The target is Lymphocyte antigen 6D-like from Cyprininae, possibly a single domain of it.

Target sequence: MDLQISLFLLFVLFTAGHSFSCYECVSMTGSCSDQKVKTCPSGFSKCTSLTTVTQVGGINQKIKDCTPDCVNGSMNLGIVGTTSVCCNTDLCNVKDAPGIV

Starting binder: PEEEIKALKEELEMARTLGTIDQIAHGILTIENEHNGGALQNDIAIAAQTIRFQFRHIKRLEKELKEAEAAAQ

Here is the predicted structure of the unmutated complex.
Amino acid sequence: MDLQISLFLLFVLFTAGHSFSCYECVSMTGSCSDQKVKTCPSGFSKCTSLTTVTQVGGINQKIKDCTPDCVNGSMNLGIVGTTSVCCNTDLCNVKDAPGIV
Amino acid sequence: PEEEIKALKEELEMARTLGTIDQIAHGILTIENEHNGGALQNDIAIAAQTIRFQFRHIKRLEKELKEAEAAAQ
Repeated sequence: MDLQISLFLLFVLFTAGHSFSCYECVSMTGSCSDQKVKTCPSGFSKCTSLTTVTQVGGINQKIKDCTPDCVNGSMNLGIVGTTSVCCNTDLCNVKDAPGIV
Repeated sequence: PEEEIKALKEELEMARTLGTIDQIAHGILTIENEHNGGALQNDIAIAAQTIRFQFRHIKRLEKELKEAEAAAQ
């Protein structure tokens, strides 16, 4: 009896402690080396990593955050290119999205 | 304090420039998508997603700049 109750309580505590986290970063100069861990708000079930590079002005933007929706892929119009990487496991957006342009 | 304000203004200028570039890209993709039977929907979605994050970042920087300028007075 006590062992079965103890195993049930451990199971409940294990499941009750779950939260979803992503890395958070916003950089206009291309470095996310100081990215932070963010606990995602309710309904934000994905992590994103975005890299935008321009041929004008030397902008190399990196964005990492929690998001409720996310689109994988890349968009490239020559003067600007964005790569978007999406994932749905804890802290999965550790790597920067690759730059294109 | 003056260095913080200068850094915020520089980052804000870069964010606004990129925001303008992304809005132009979204417009170009939207026009081309009409002529390509929707073949560019994913590209448009990526541009729109990027614009939403950039707008949020611009608003945060504007708030931080106003706060820094107020504190310097």

All structures and binding outcomes here are computed, and none has been measured.

## Candidate 1

T30I and E34H change binder helix 1 residues with no steady target contact, while A47S changes a helix 2 residue that grazes target M75. The predicted outcome is a gain in binding. Contacts at these positions are unchanged and do not explain it. This candidate becomes the parent, the design that further edits build on.

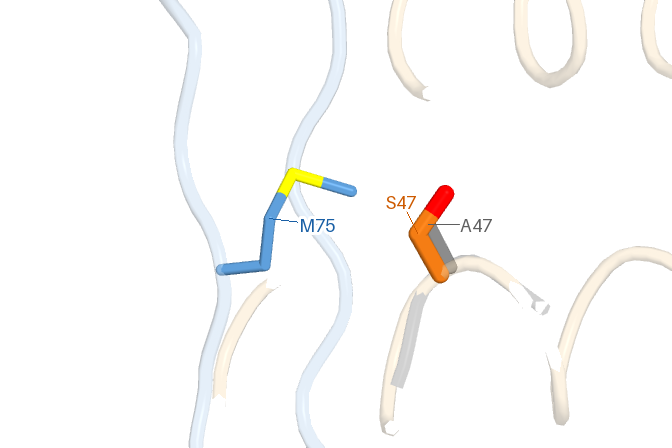
A47S beside target M75, with the old side chain gray, the new one orange and target residues blue. Dashes in these pictures mark polar contacts in a single prediction; the discussion ignores those that don't recur across predictions.

## Candidate 2

L29H, N42I, Q49M and R60V come together. Binder L29 packs against target M75 and L77, N42 hydrogen-bonds to the target's N72 backbone, Q49 to its V71 backbone and S84, and R60 brushes its V26. The candidate is predicted to underperform the parent badly. No reliable pose emerges, perhaps because hydrophobic packing and hydrogen bonds are disturbed at once.

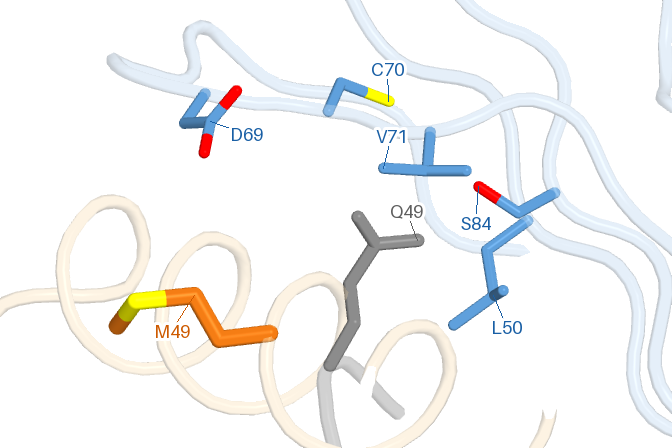
Q49M with target L50, D69, C70, V71 and S84.

## Candidate 3

N42K alone replaces the asparagine bonded to the target's N72 backbone. Predicted affinity seems to stay where it was. Lysine keeps that bond and lies against target V71, while binder I21 gains contact with target T54, but the parent stands.

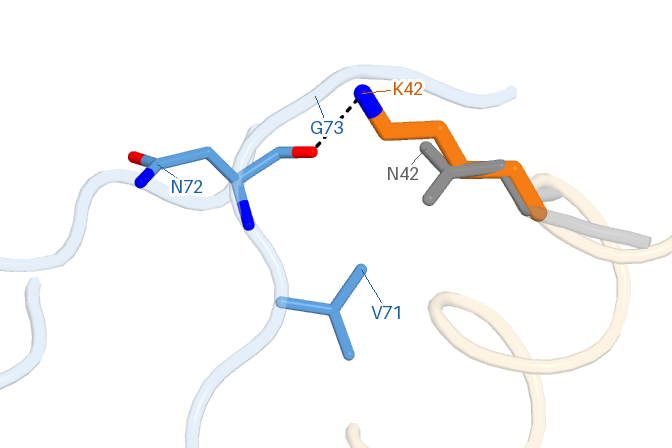
N42K with target V71, N72 and G73.

## Candidate 4

The edits are A25Y, D43R, I46W and T50K. Binder I46 rests on target V71, G73, S74 and T82, and D43 on M75. A25 grazes target L77 and V80, and T50 grazes T52 and T82. There is reason to expect weaker binding. The pose changes and none of the new residues holds a steady contact, suggesting too much bulk for this face.

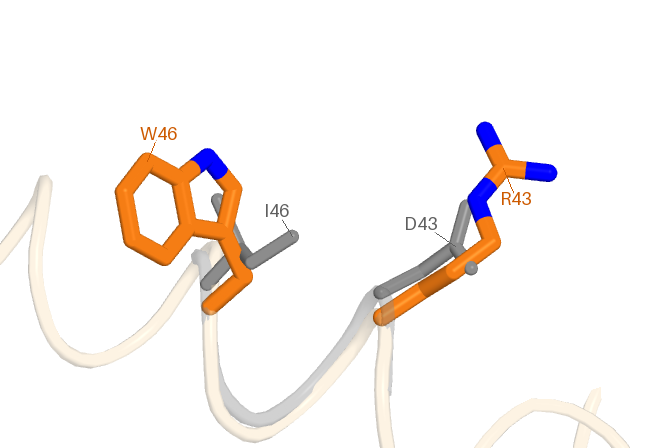
I46W and D43R, with the old binder laid onto the new pose.

## Candidate 5

N42K returns with Q23L, A48G and R60K. Binder N42 bonds to the target's N72 backbone, R60 brushes target V26, and Q23 and A48 have no steady partner. The edits make predicted binding stronger, and all are carried forward. K42 again adds target V71, while the others make no steady contact. Since N42K alone was neutral, the gain probably depends on its companions.

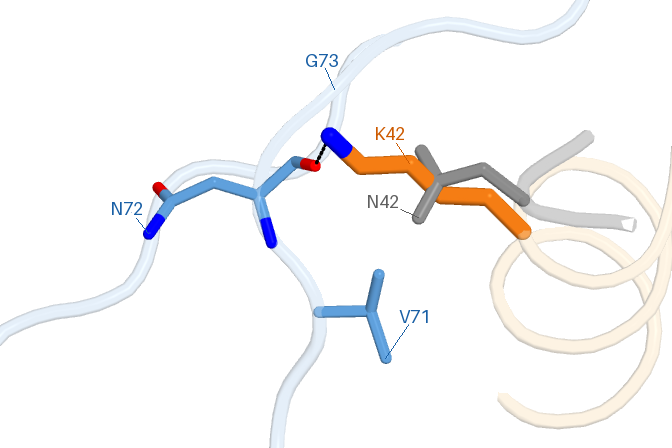
N42K beside target V71, N72 and G73.

## Candidate 6

A45D, I46L and R56N all lie on helix 2. Binder A45 touches target V71, I46 spans V71, G73, S74, T82 and S84, and R56 forms a salt bridge with D65. The outcome is a large predicted loss of binding. L46 retains only target S74, D45 hardly reaches V71, and the bridge disappears. Binder I28 and F53 also lose packing. Isoleucine's shape may matter, though no edit is isolated.

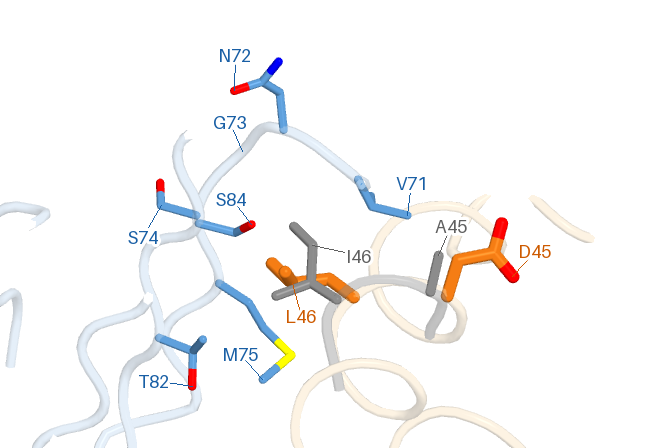
I46L and A45D with target V71 through M75, T82 and S84.

## Candidate 7

E11W, I21V and K42E alter residues that respectively graze target M28, pack against V80, and engage V71 and N72. In the prediction, this binder falls behind the parent. W11 gains target S27 and M28, and V21 adds V56, but E42 loses its partners and binder F53 leaves target D65. The helix 2 losses may outweigh the added packing.

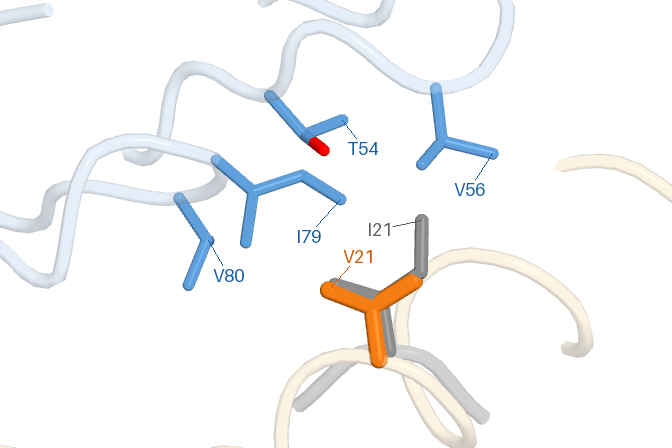
I21V with target T54, V56, I79 and V80.

## Candidate 8

D22L and A25S change residues lightly touching target V80, along with T52 and L77 respectively. K42M replaces the lysine on target V71 and N72. Modelled affinity appears unchanged, so the parent stays. All three new residues only skim the target, and binder I28 and F53 lose some packing. Lysine's hydrogen bond therefore looks dispensable here.

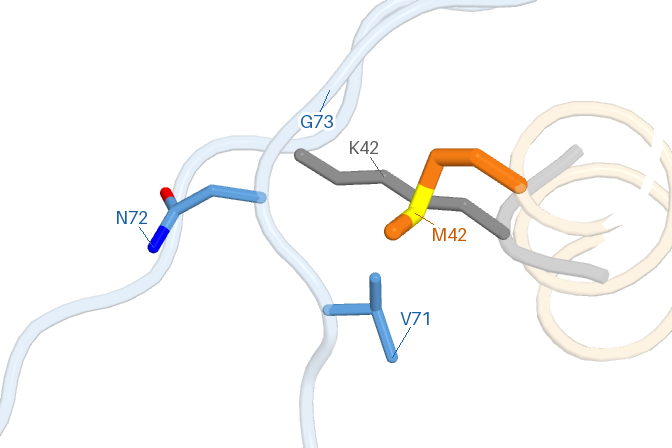
K42M with target V71, N72 and G73.

## Candidate 9

This candidate combines E11R, K42E, F53M and R56H. Binder E11 grazes target M28, K42 engages V71 and N72, F53 covers T48, L50, I63 and D65, and R56 pairs with D65. Weaker binding is expected. M53 keeps the ring's partners, but the other new residues make no steady contact. Losing the salt bridge and reversing the charge at 42 are both plausible causes.

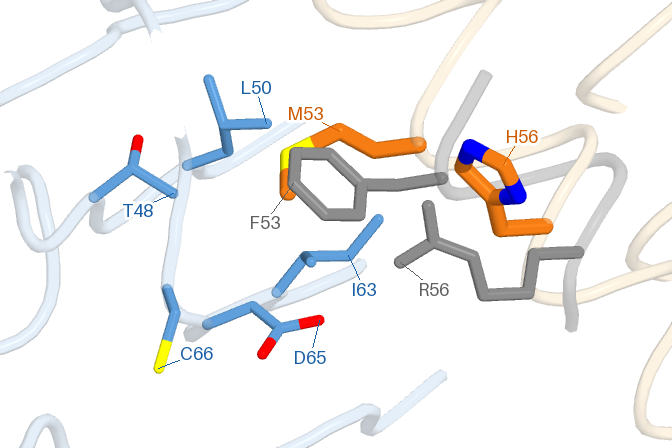
F53M and R56H with target T48, L50, I63, D65 and C66.

## Candidate 10

E11M, M14L, L18I and A25E rework helix 1. Binder M14 and L18 share target M28 and I59, with L18 also reaching T52 and Q61. E11 brushes target M28, and A25 brushes L77 and V80. The edits make predicted binding no different, and are not kept. The pose changes and all four positions lose contact, so the tie says little about their tolerance in the original pose.

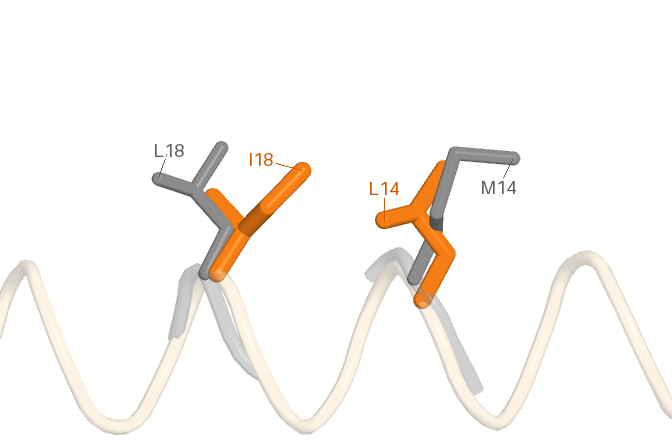
L18I and M14L, with the old binder laid onto the new pose.

## Candidate 11

I21W, L29W, T50L and H57Y each add bulk. Binder I21 sits on target V80, L29 on M75 and L77, and H57 on V26, while T50 skims L50, T52 and T82. The computed outcome is a severe loss of binding. The binder finds no dependable placement, possibly because the larger side chains prevent its helices from seating.

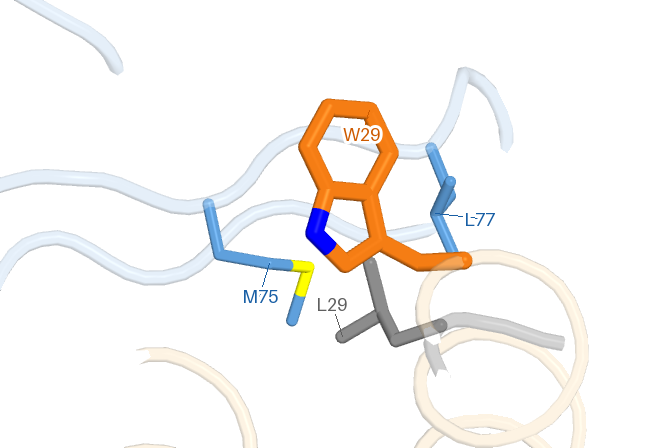
L29W with target M75 and L77, the variant laid onto the parent's pose.

## Candidate 12

The edits are A15S, D22W, K42L and F53V. Binder A15 grazes target M28, D22 grazes T52 and V80, K42 holds V71 and N72, and F53 covers T48, L50, I63 and D65. The candidate is modelled as far weaker than the parent. V53 keeps only target L50 and I63, and L42 loosens. W22 packs broadly around target M75, L77 and V80, but binder I28 and L29 lose L77. The tryptophan may displace useful packing while valine underfills its site.

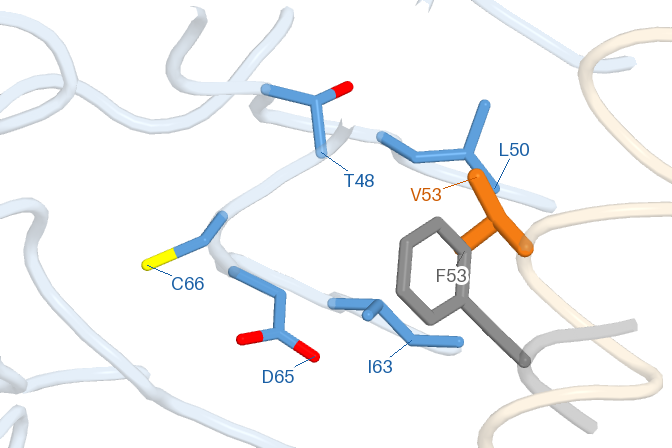
F53V with target T48, L50, I63, D65 and C66.

## Candidate 13

G19F replaces a helix 1 glycine that has no steady target contact. It would seem to leave predicted affinity higher, and it joins the parent. F19 makes no steady contact either, and binder Q49 loses its bond to target S84. Replacing flexible glycine may stabilize the helix, but the contacts offer no explanation.

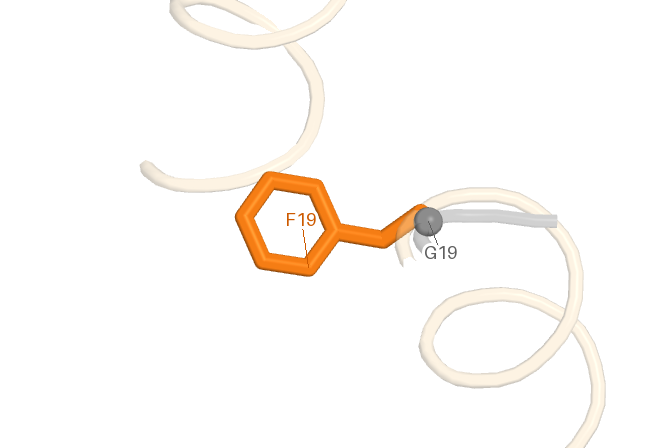
G19F, with no target residue close enough to draw.

## Candidate 14

H26F, S47N and Q54T come together. Binder H26 has no steady partner, S47 grazes target M75, and Q54 packs against and hydrogen-bonds to target Q61. There is reason to expect stronger binding, and all three are kept. N47 packs against target M75, T54 preserves the Q61 bond, and F26 stays off the interface. Binder M14, A15 and T17 gain target T29, M28 and I59 respectively, although K42 loses its hydrogen bond. Closer seating of helix 1 may account for the gain.

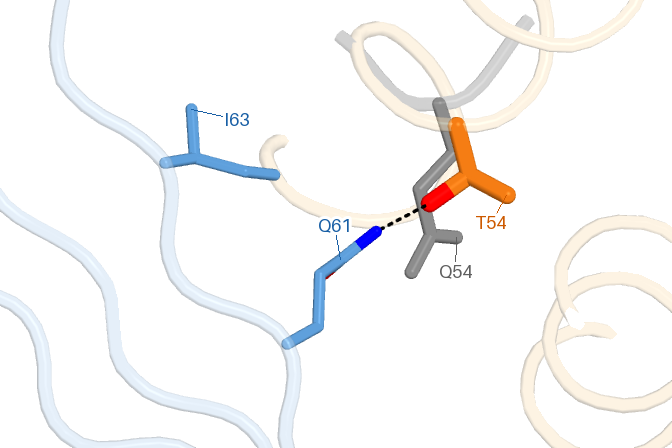
Q54T with target Q61 and I63.

## Candidate 15

L18R and F53L accompany the reversion T54Q. Binder L18 lies on target M28, T52, I59 and Q61, F53 on T48, L50, I63 and D65, and T54 bonds to Q61. The edits make predicted binding much weaker. Q54 keeps its bond. R18 bonds to the target's V53 and I59 backbones but leaves M28, and L53 loses target L50 and D65. New hydrogen bonds apparently cannot replace the lost packing.

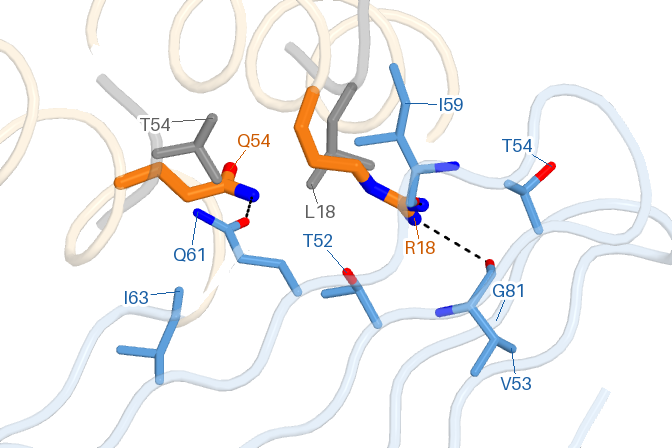
L18R and T54Q with target T52, V53, T54, I59, Q61, I63 and G81.

## Candidate 16

T17I changes a threonine resting on target I59. The predicted outcome is no real change in binding, and the edit is dropped. Isoleucine keeps the same partner, so extra hydrophobicity seems to add little here.

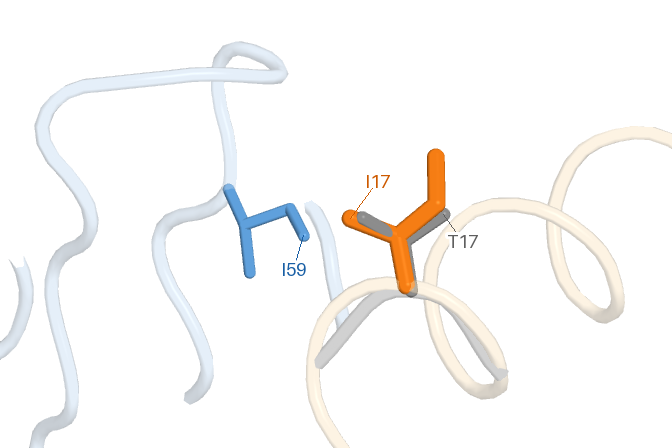
T17I with target I59.

## Candidate 17

The edits are L18F, L29I and E32K. Binder L18 contacts target M28, T52, I59 and Q61, L29 contacts M75 and L77, and E32 grazes L77. This binder is predicted to underperform the parent. Each new residue keeps those partners, but binder T17 loses target I59 and T50 loses T52, while A45 and Q49 gain V71. Altered side-chain shapes may shift the helices unfavorably.

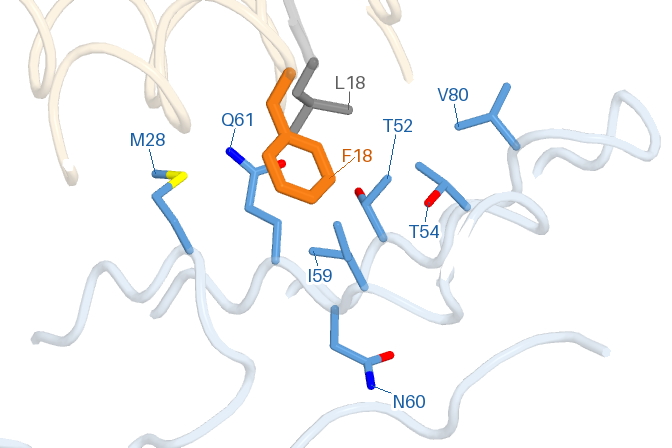
L18F with target M28, T52, T54, I59, N60, Q61 and V80.

## Candidate 18

D43A shortens a residue packed against target M75. Predicted affinity appears to hold level, and the parent stays. Alanine still touches M75, suggesting that the carboxylate is unnecessary. Elsewhere, binder T50 loses target T52 and R56 is no longer close to the like-charged target K38.

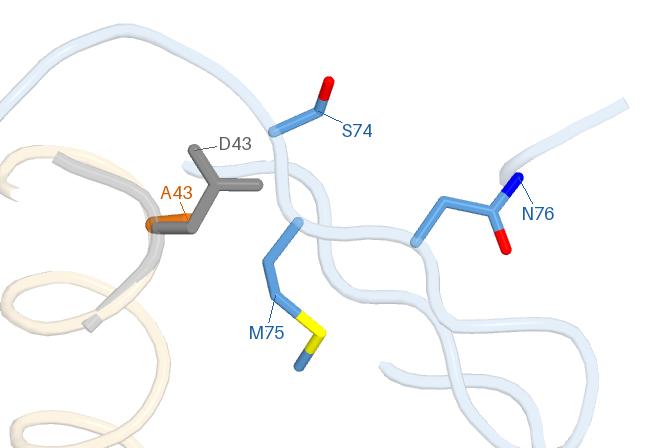
D43A with target S74, M75 and N76.

## What the target wants

Candidate 14 is the best design, with a confidently modelled interface and far stronger predicted binding than the start. It carries G19F, Q23L, H26F, T30I, E34H, N42K, A47N, A48G, Q54T and R60K.

Final binder: PEEEIKALKEELEMARTLFTIDLIAFGILIIENHHNGGALQKDIAINGQTIRFTFRHIKKLEKELKEAEAAAQ

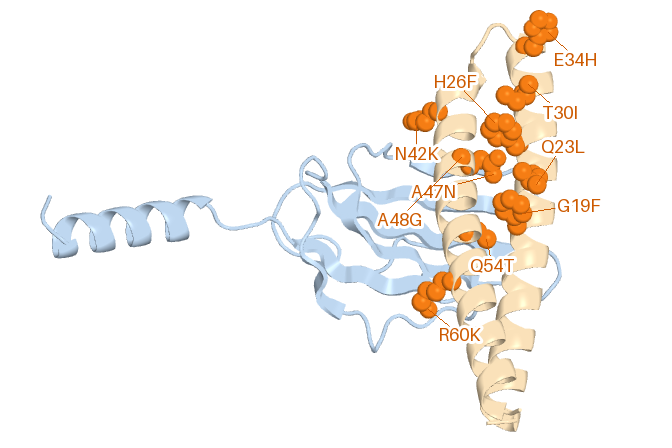
The final complex, with the target pale blue, the binder pale orange and side chains changed from the start as orange spheres.

The predictions favor keeping the original hydrophobic contacts. On helix 1, these are M14 and L18 against target M28 and I59, I21 against T54 and V80, and I28 and L29 against L77. On helix 2, they are branched I46 against target V71, G73 to M75 and T82, and aromatic F53 across T48, L50, I63 and D65. Among polar contacts, they favor a positive residue at binder 56 for target D65 and a hydrogen-bonding one at 54 for Q61. Binder positions 17 and 43 tolerate the substitutions tried, and 42 accepts asparagine or lysine.

The predictions disfavor several bulky additions to the binding face at once, smaller side chains at binder 53, and glutamate at 42, though these lessons come from grouped edits. Positions away from the interface also deserve attention, since G19F, the only edit predicted to improve binding on its own, makes no steady contact with the target.